# Reshaping a nanobody against a Mucilaginibacter lipocalin-like protein

An arginine reaches out from the strands of a lipocalin-like protein from Mucilaginibacter, offering a positive charge beside a patch of isoleucines. This surface is the site for our nanobody. Every structure and every effect on binding described here comes from a computer prediction, with nothing measured.

Target sequence: MKTNLIKCVAVSTVVIFSACGSESPDGIYVAKWKNEFSVADDTIIIKDNIVTKRTGYQKIRNGKLKPKEWSVQRWRFNDPDSPVIEPGEKEISIGTTTYKLIEP

Starting nanobody: QVQLQESGGGLVQAGGSLRLSCAASGSSISDLVAGWYRQAPGKQREFVAISLGGLTYYAGSVKGRFTISRDNAKNTVYLQMNSLEPEDTAVYYCNVILGTKNYWGQGTQVTVSA

Predicted complex (target, then binder):
């Protein structure tokens, strides 16, 4: 197999040829969501290519909300093995969830 | 709704220290993004530090010199400023995010003399 490729060969409108990197959409982004099992508040902080997602959620058991719990996930902005973040105007999306930018 | 009251600003010589406080009322801020921003005359307001659930983030220009912290029992966020430089002279504003809204204090002046 030939593995001698990655060249920052400008050109193409897409691919890795485009300047060898992408700028992270730094900011604070929020969303609320719920499903059959939980309600949640998500806060995403992106800074210097590091994504931190803090979720405050309450499980739903027997029709009742349980005490709030928190979880934290952290990854590098759009590494091949990380969730893909799609920037938009004053928002970002991960899958079908849209997070709104909070401008201080 | 949340109201923020800053204190602790003042005049200090270069190399000195100050501790800013931001007391919140109206809502608990323990689970909210809370932080500090500053604005020098003629410049845009800039990020200094934020805290969320034990996580902290700093502007590069203050990292290692400034420390954000909280006392959730007092519903208060702090900014410890060490090794102050004249370039740190600004009005410092406390900020929290509740829902999708920003809340701001009135600001406290910090002046660092050479």
């Amino acid at each position: 197999m030939k593995t001698n490729l990655i060249k920052c060969v400008a050109v193409s409108t897409v691919v890795i040829f485009s300047a060898c990197g992408s700028e992270s959409p730094d900011g604070i982004y929020v969303a609320k969501w719920k499903n059959e099992f939980s309600v949640a508040d998500d806060t995403i902080i992106i800074k210097d290519n590091i994504v931190t997602k803090r979720t405050g959620y309450q499980k739903i058991r027997n029709g009742k909300l349980k005490p709030k719990e928190w979880s934290v996930q952290r990854w590098r902005f759009n590494d091949p093995d990380s969730p893909v973040i799609e920037p938009g105007e004053k928002e970002i999306s991960i899958g079908t969830t849209t997070y709104k930018l909070i401008e201080p | 709704q949340v109201q923020l009251q800053e204190s602790g600003g003042g005049l200090v010589q270069a190399g000195g220290s100050l501790r800013l406080s931001c007391a919140a009322s109206g809502s608990s801020i323990s689970d909210l993004v809370a932080g500090w921003y500053r604005q020098a005359p003629g410049k845009q307001r800039e990020f200094v530090a934020i805290s969320l659930g034990g996580l902290t983030y700093y502007a590069g220009s203050v990292k290692g010199r400034f420390t954000i912290s909280r006392d959730n029992a007092k519903n208060t966020v702090y900014l410890q400023m060490n090794s102050l430089e004249p370039e740190d002279t600004a009005v410092y504003y406390c900020n929290v995010i509740l829902g999708t809204k920003n809340y701001w204090g009135q600001g406290t002046q910090v002046t660092v003399s050479a």

Numbering is sequential along each chain, without an antibody scheme. Each round makes substitutions in the parent, the best design so far, and is judged against it.

## Round 1: G53S, N95R, N102Y

Together, these substitutions are predicted to be very harmful. In the parent, CDR2's G53 grazes that arginine, target R54. In CDR3, N95 has no lasting contact, while N102 hydrogen-bonds to the backbone of target E103. The variant adds bulk at all three positions and cannot be placed reliably on the target, so the cause is unresolved.

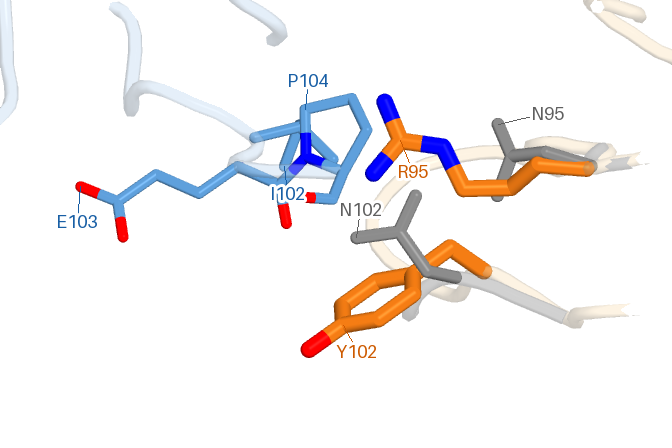
N102Y and N95R, laid onto the parent's pose near target I102, E103 and P104, with old side chains gray, new ones orange and target residues blue. Here and below, any dashes link polar atoms that lie close in one sampled model; the description keeps to bonds found in a majority of the models.

## Round 2: L52I

This CDR2 substitution is predicted to be severely harmful, leaving no dependable pose. The parent's L52 nestles against target T43, I45 and R54. Isoleucine has the same size and similar hydrophobicity but branches closer to the backbone, which suggests that shape matters here.

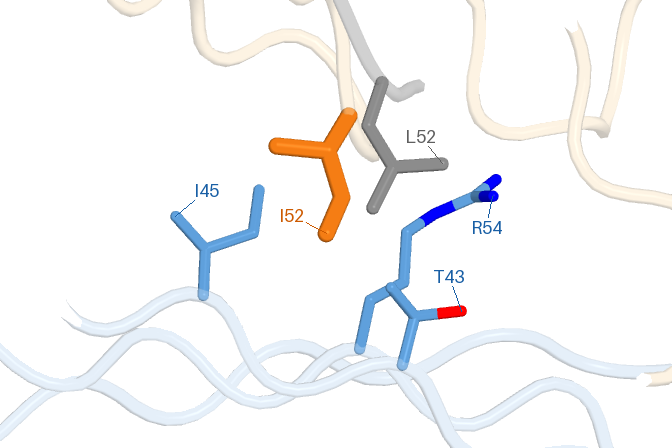
L52I beside target T43, I45 and R54.

## Round 3: D31G

The prediction for D31G is strongly harmful. In CDR1, D31 forms a salt bridge with target R54 and rests against target W70. Glycine can do neither and also loosens the backbone. Losing the charge pair is a plausible reason that the variant finds no settled position.

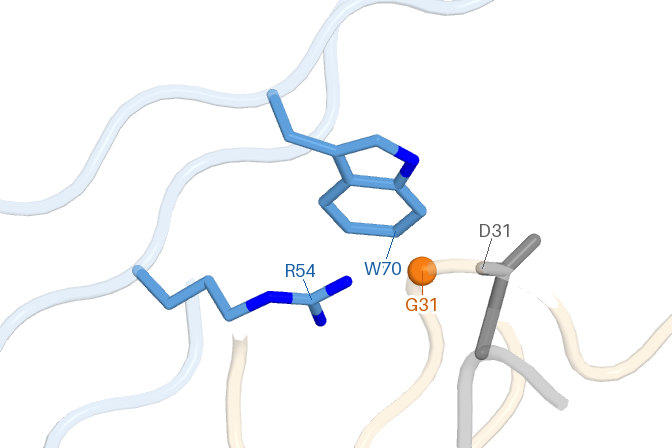
D31G with target R54 and W70.

## Round 4: I50V, L52F, T100I

These three are predicted to do great harm, and the pose becomes uncertain. In the parent, I50 of CDR2 touches target I28, and T100 of CDR3 touches target I102. Valine shortens the first side chain, and isoleucine removes the second's hydroxyl. Phenylalanine puts a rigid ring where L52 meets target T43, I45 and R54, a reasonable suspect after round 2, though it is not tested alone.

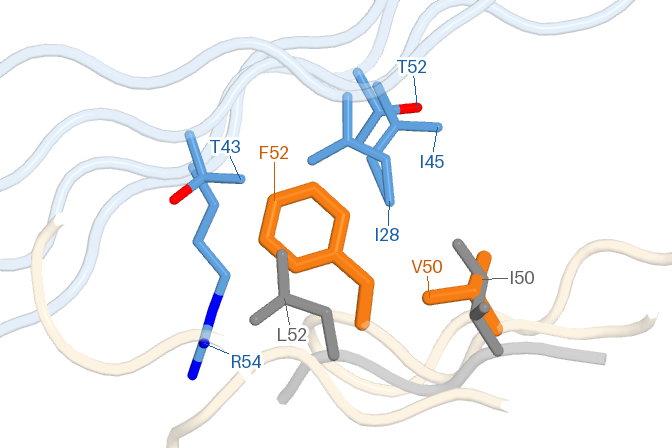
L52F and I50V among target I28, T43, I45, T52 and R54.

## Round 5: I50M, L52W, T100I

The computed effect is very harmful. Flexible methionine replaces the binder's I50 beside target I28, T100I recurs beside target I102, and a still larger ring takes the place of L52. No trustworthy complex emerges. Crowding at binder position 52 could explain this, but the other changes may contribute.

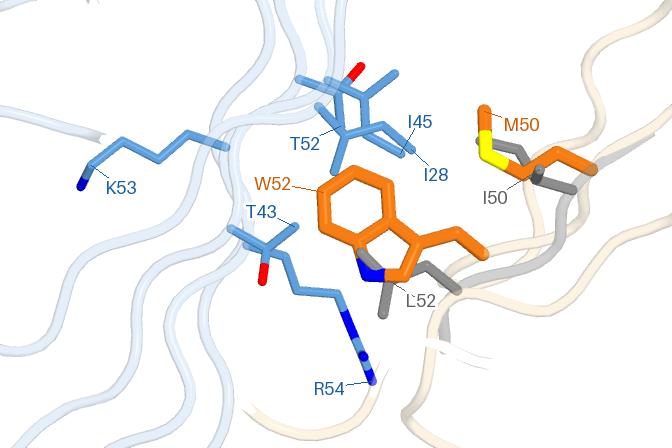
L52W and I50M near target I28, T43, I45, T52 and R54.

## Round 6: I50L, Y58F, I97V

This set is predicted to be highly harmful. In CDR2, L50 keeps the contact with target I28, and F58 brushes target K47 just as tyrosine did. In CDR3, I97 spans target I28 and I102, whereas the shorter V97 reaches only I102. The binder's T100 also loses target I102. Thinner hydrophobic packing under CDR3 may account for the decline.

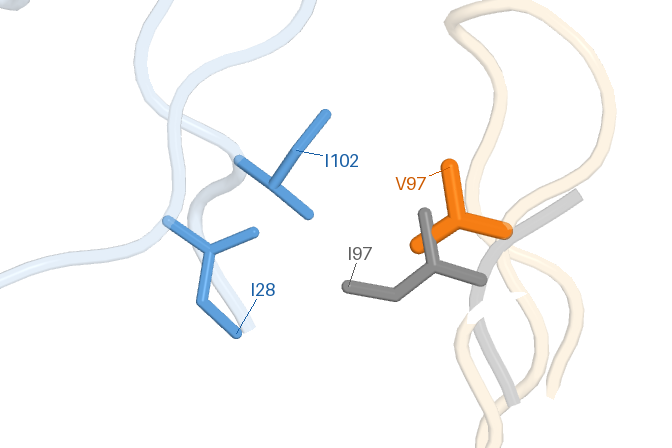
I97V with target I28 and I102.

## Round 7: T56I, L98V, N102M

The combination is predicted to be harmful, though less so than the earlier ones. Binder positions 56 and 98 make no persistent contact before or after. M102 trades the hydrogen bond to target E103's backbone for contact with target I102.

Elsewhere, binder V33 gains target T43, binder R45 gains target P104, and T100 moves from target I102 to A31. The binder's I97 loses target I28. These mixed shifts give no clear explanation, and the starting design remains the parent.

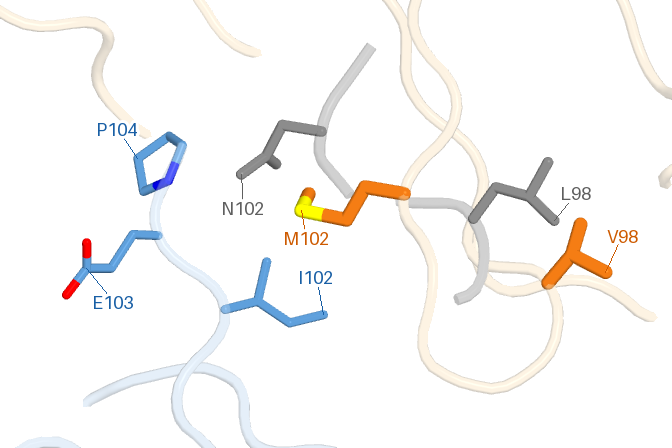
N102M and L98V near target I102, E103 and P104.

## Round 8: G53Y, Y58G, T100V

Great harm is predicted for this trio, which yields no reliable pose. Binder G53 and Y58 only skim target R54 and K47, but adding a ring at one and stripping it from the other could reshape CDR2. Valine also replaces T100's hydroxyl with a methyl group beside target I102. The effects cannot be separated.

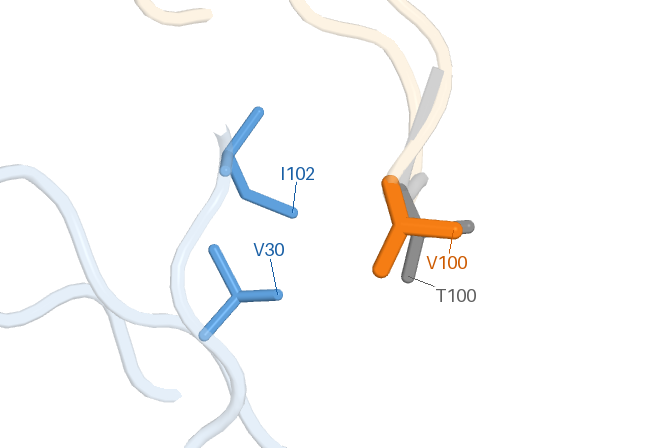
T100V, laid onto the parent's pose, with target V30 and I102.

## Round 9: Y57D, T100D, N102G

These substitutions are expected to be very harmful. CDR2's Y57 lies against target I45 and K47 and hydrogen-bonds to target T52. Aspartate might pair with the lysine, but it gives up the broad ring. T100D brings charge beside hydrophobic target I102, and N102G removes the side chain near target E103. Any of these could explain why the pose becomes uncertain.

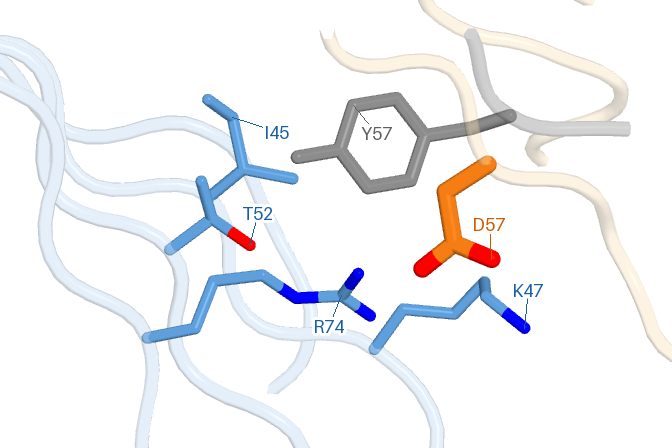
Y57D among target I45, K47, T52 and R74.

## Round 10: I97M

On its own, I97M is predicted to be severely harmful. The binder's I97 bridges target I28 and I102, while the methionine variant has no convincing placement. Both side chains are hydrophobic, so isoleucine's compact, branched shape probably matters.

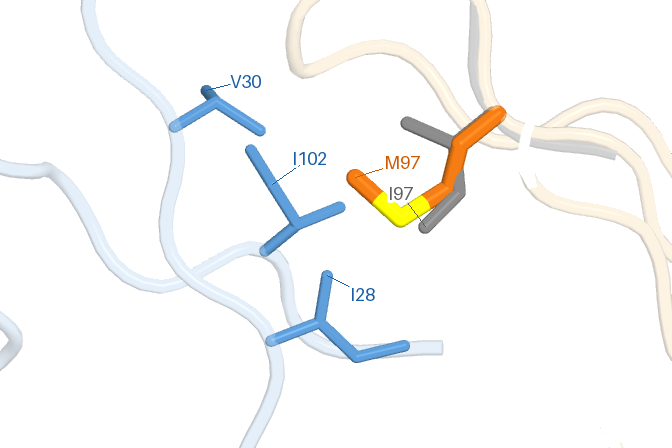
I97M, laid onto the parent's pose, near target I28, V30 and I102.

## Round 11: L52V

The prediction for L52V is very harmful, with no dependable pose. Valine is shorter than leucine and, like isoleucine, branches next to the backbone. It probably cannot reproduce leucine's fit against target T43, I45 and R54.

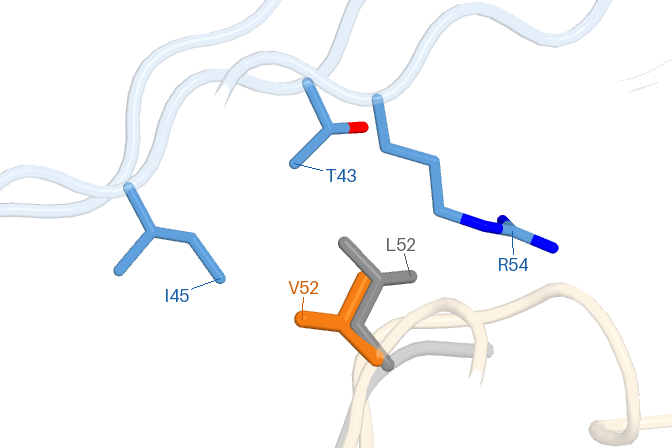
L52V, laid onto the parent's pose, beside target T43, I45 and R54.

## Round 12: L55I, Y57W, N102L

This combination is predicted to be helpful and becomes the new parent. In CDR2, L55 only grazed target T52 and R74, whereas I55 settles against R74. W57 gives up tyrosine's hydrogen bond to target T52 but covers I45, K47 and T52 with its larger ring. In CDR3, L102 exchanges the hydrogen bond to target E103 for contact with target I102 and P104.

The binder's D31 also gains a hydrogen bond to target W70, and T100 moves off target I102 and gains K32. Broader nonpolar contact seems to outweigh the lost hydrogen bonds, although no single substitution can take the credit.

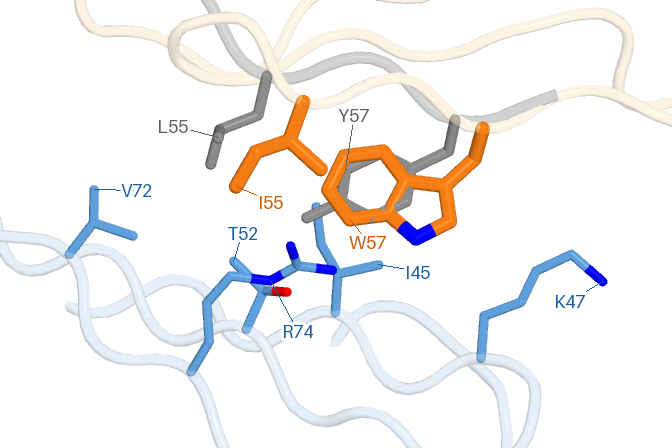
Y57W and L55I with target I45, K47, T52, V72 and R74.

## Round 13: V33Y

V33Y is predicted to be helpful and is carried forward with the round 12 substitutions. In the parent, this CDR1 valine touches target T43 and I45. Tyrosine lets go of T43, keeps I45 and reaches I28, so its ring plausibly covers the two isoleucines better.

Neighbors adjust as well. Framework Y37 shifts from target P104 to E103, and binder I97 gains target V30. Binder L102 loses target P104, and D31 loses its hydrogen bond to target W70.

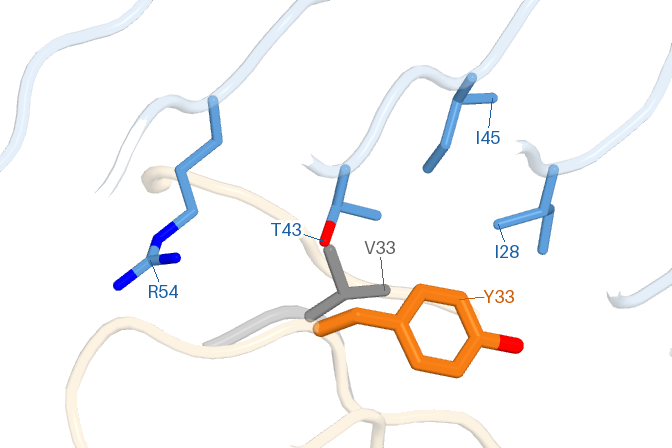
V33Y among target I28, T43, I45 and R54.

## Round 14: L52F, W57Q, I97W

The three together are predicted to be very harmful. Phenylalanine again displaces the binder's L52, glutamine removes the ring covering target I45, K47 and T52, and tryptophan adds bulk where I97 meets target V30 and I102. With three packing sites disturbed and no reliable pose, blame cannot be assigned.

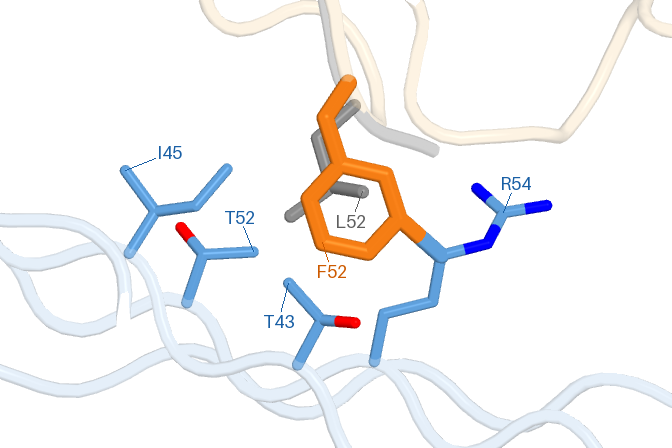
L52F near target T43, I45, T52 and R54.

## Round 15: G53F, G99V, T100D

A strongly harmful effect is predicted here. Binder G53 now lightly touches target W70 and V72, and CDR3's G99 skims target V30, K32 and D41. Side chains at these glycines may crowd the target or strain the loops. Aspartate also adds charge where T100 lies against target V30, A31 and K32. The variant's position is too uncertain to test these ideas.

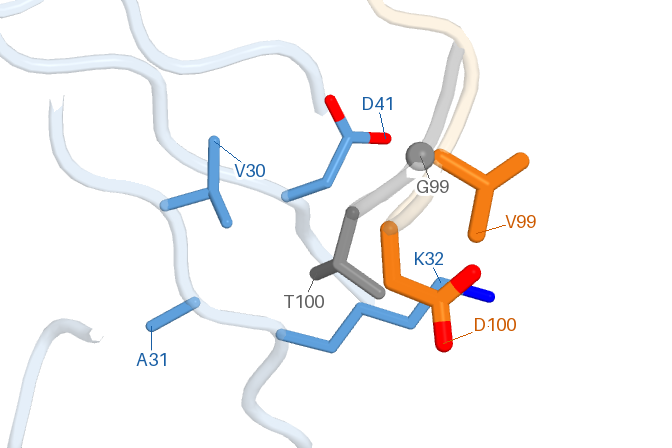
T100D and G99V, laid onto the parent's pose, near target V30, A31, K32 and D41.

## Round 16: G53R, T100K, L102F

This set is predicted to be severely harmful, and no credible pose is found. Arginine adds a long side chain at binder position 53, near target W70 and V72. Lysine at 100 brings a like charge toward target K32, and phenylalanine enlarges L102 against target I102. Crowding or repulsion could be responsible.

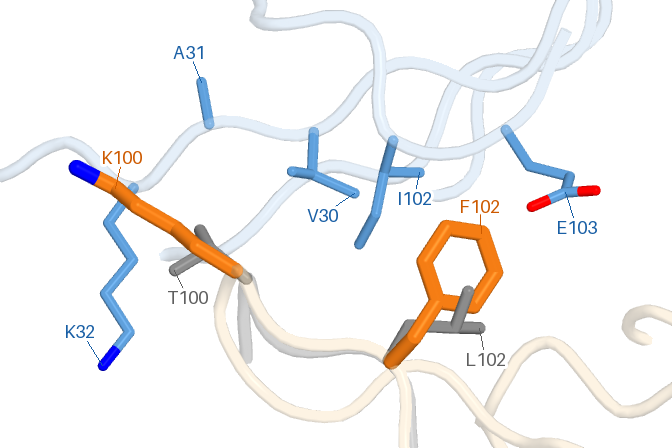
L102F and T100K, laid onto the parent's pose, with target V30, A31, K32, I102 and E103.

## What this target wants

The best design is the round 13 variant, carrying V33Y, L55I, Y57W and N102L. It is predicted to bind far better than the start, with a confidently modelled interface.

Final nanobody: QVQLQESGGGLVQAGGSLRLSCAASGSSISDLYAGWYRQAPGKQREFVAISLGGITWYAGSVKGRFTISRDNAKNTVYLQMNSLEPEDTAVYYCNVILGTKLYWGQGTQVTVSA

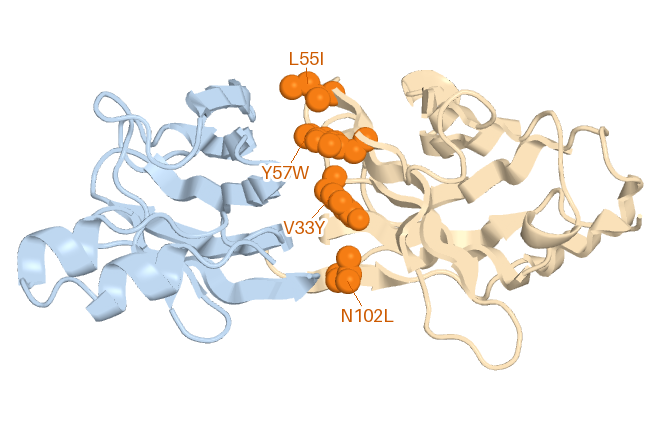
The final complex, with the target pale blue, the binder pale orange and the substituted side chains as orange spheres.

The predictions favor a closely fitted hydrophobic surface flanked by charge pairs. Binder D31 forms a salt bridge and a backbone hydrogen bond with target R54 and rests on W70, while framework R45 pairs with target E103. Single substitutions support keeping aspartate at binder position 31, leucine at 52 against target T43, I45 and R54, and isoleucine at 97 against target V30 and I102. They also favor tyrosine at 33, across target I28 and I45.

As a group, binder I55 against target R74, W57 over target I45, K47 and T52, and L102 against target I102 are favored too.

The predictions argue against removing D31's side chain or swapping L52 or I97, even for similar hydrophobic residues. They also suggest keeping G53 and T100, the latter lying along target V30, A31 and K32, although those positions were only ever changed alongside others.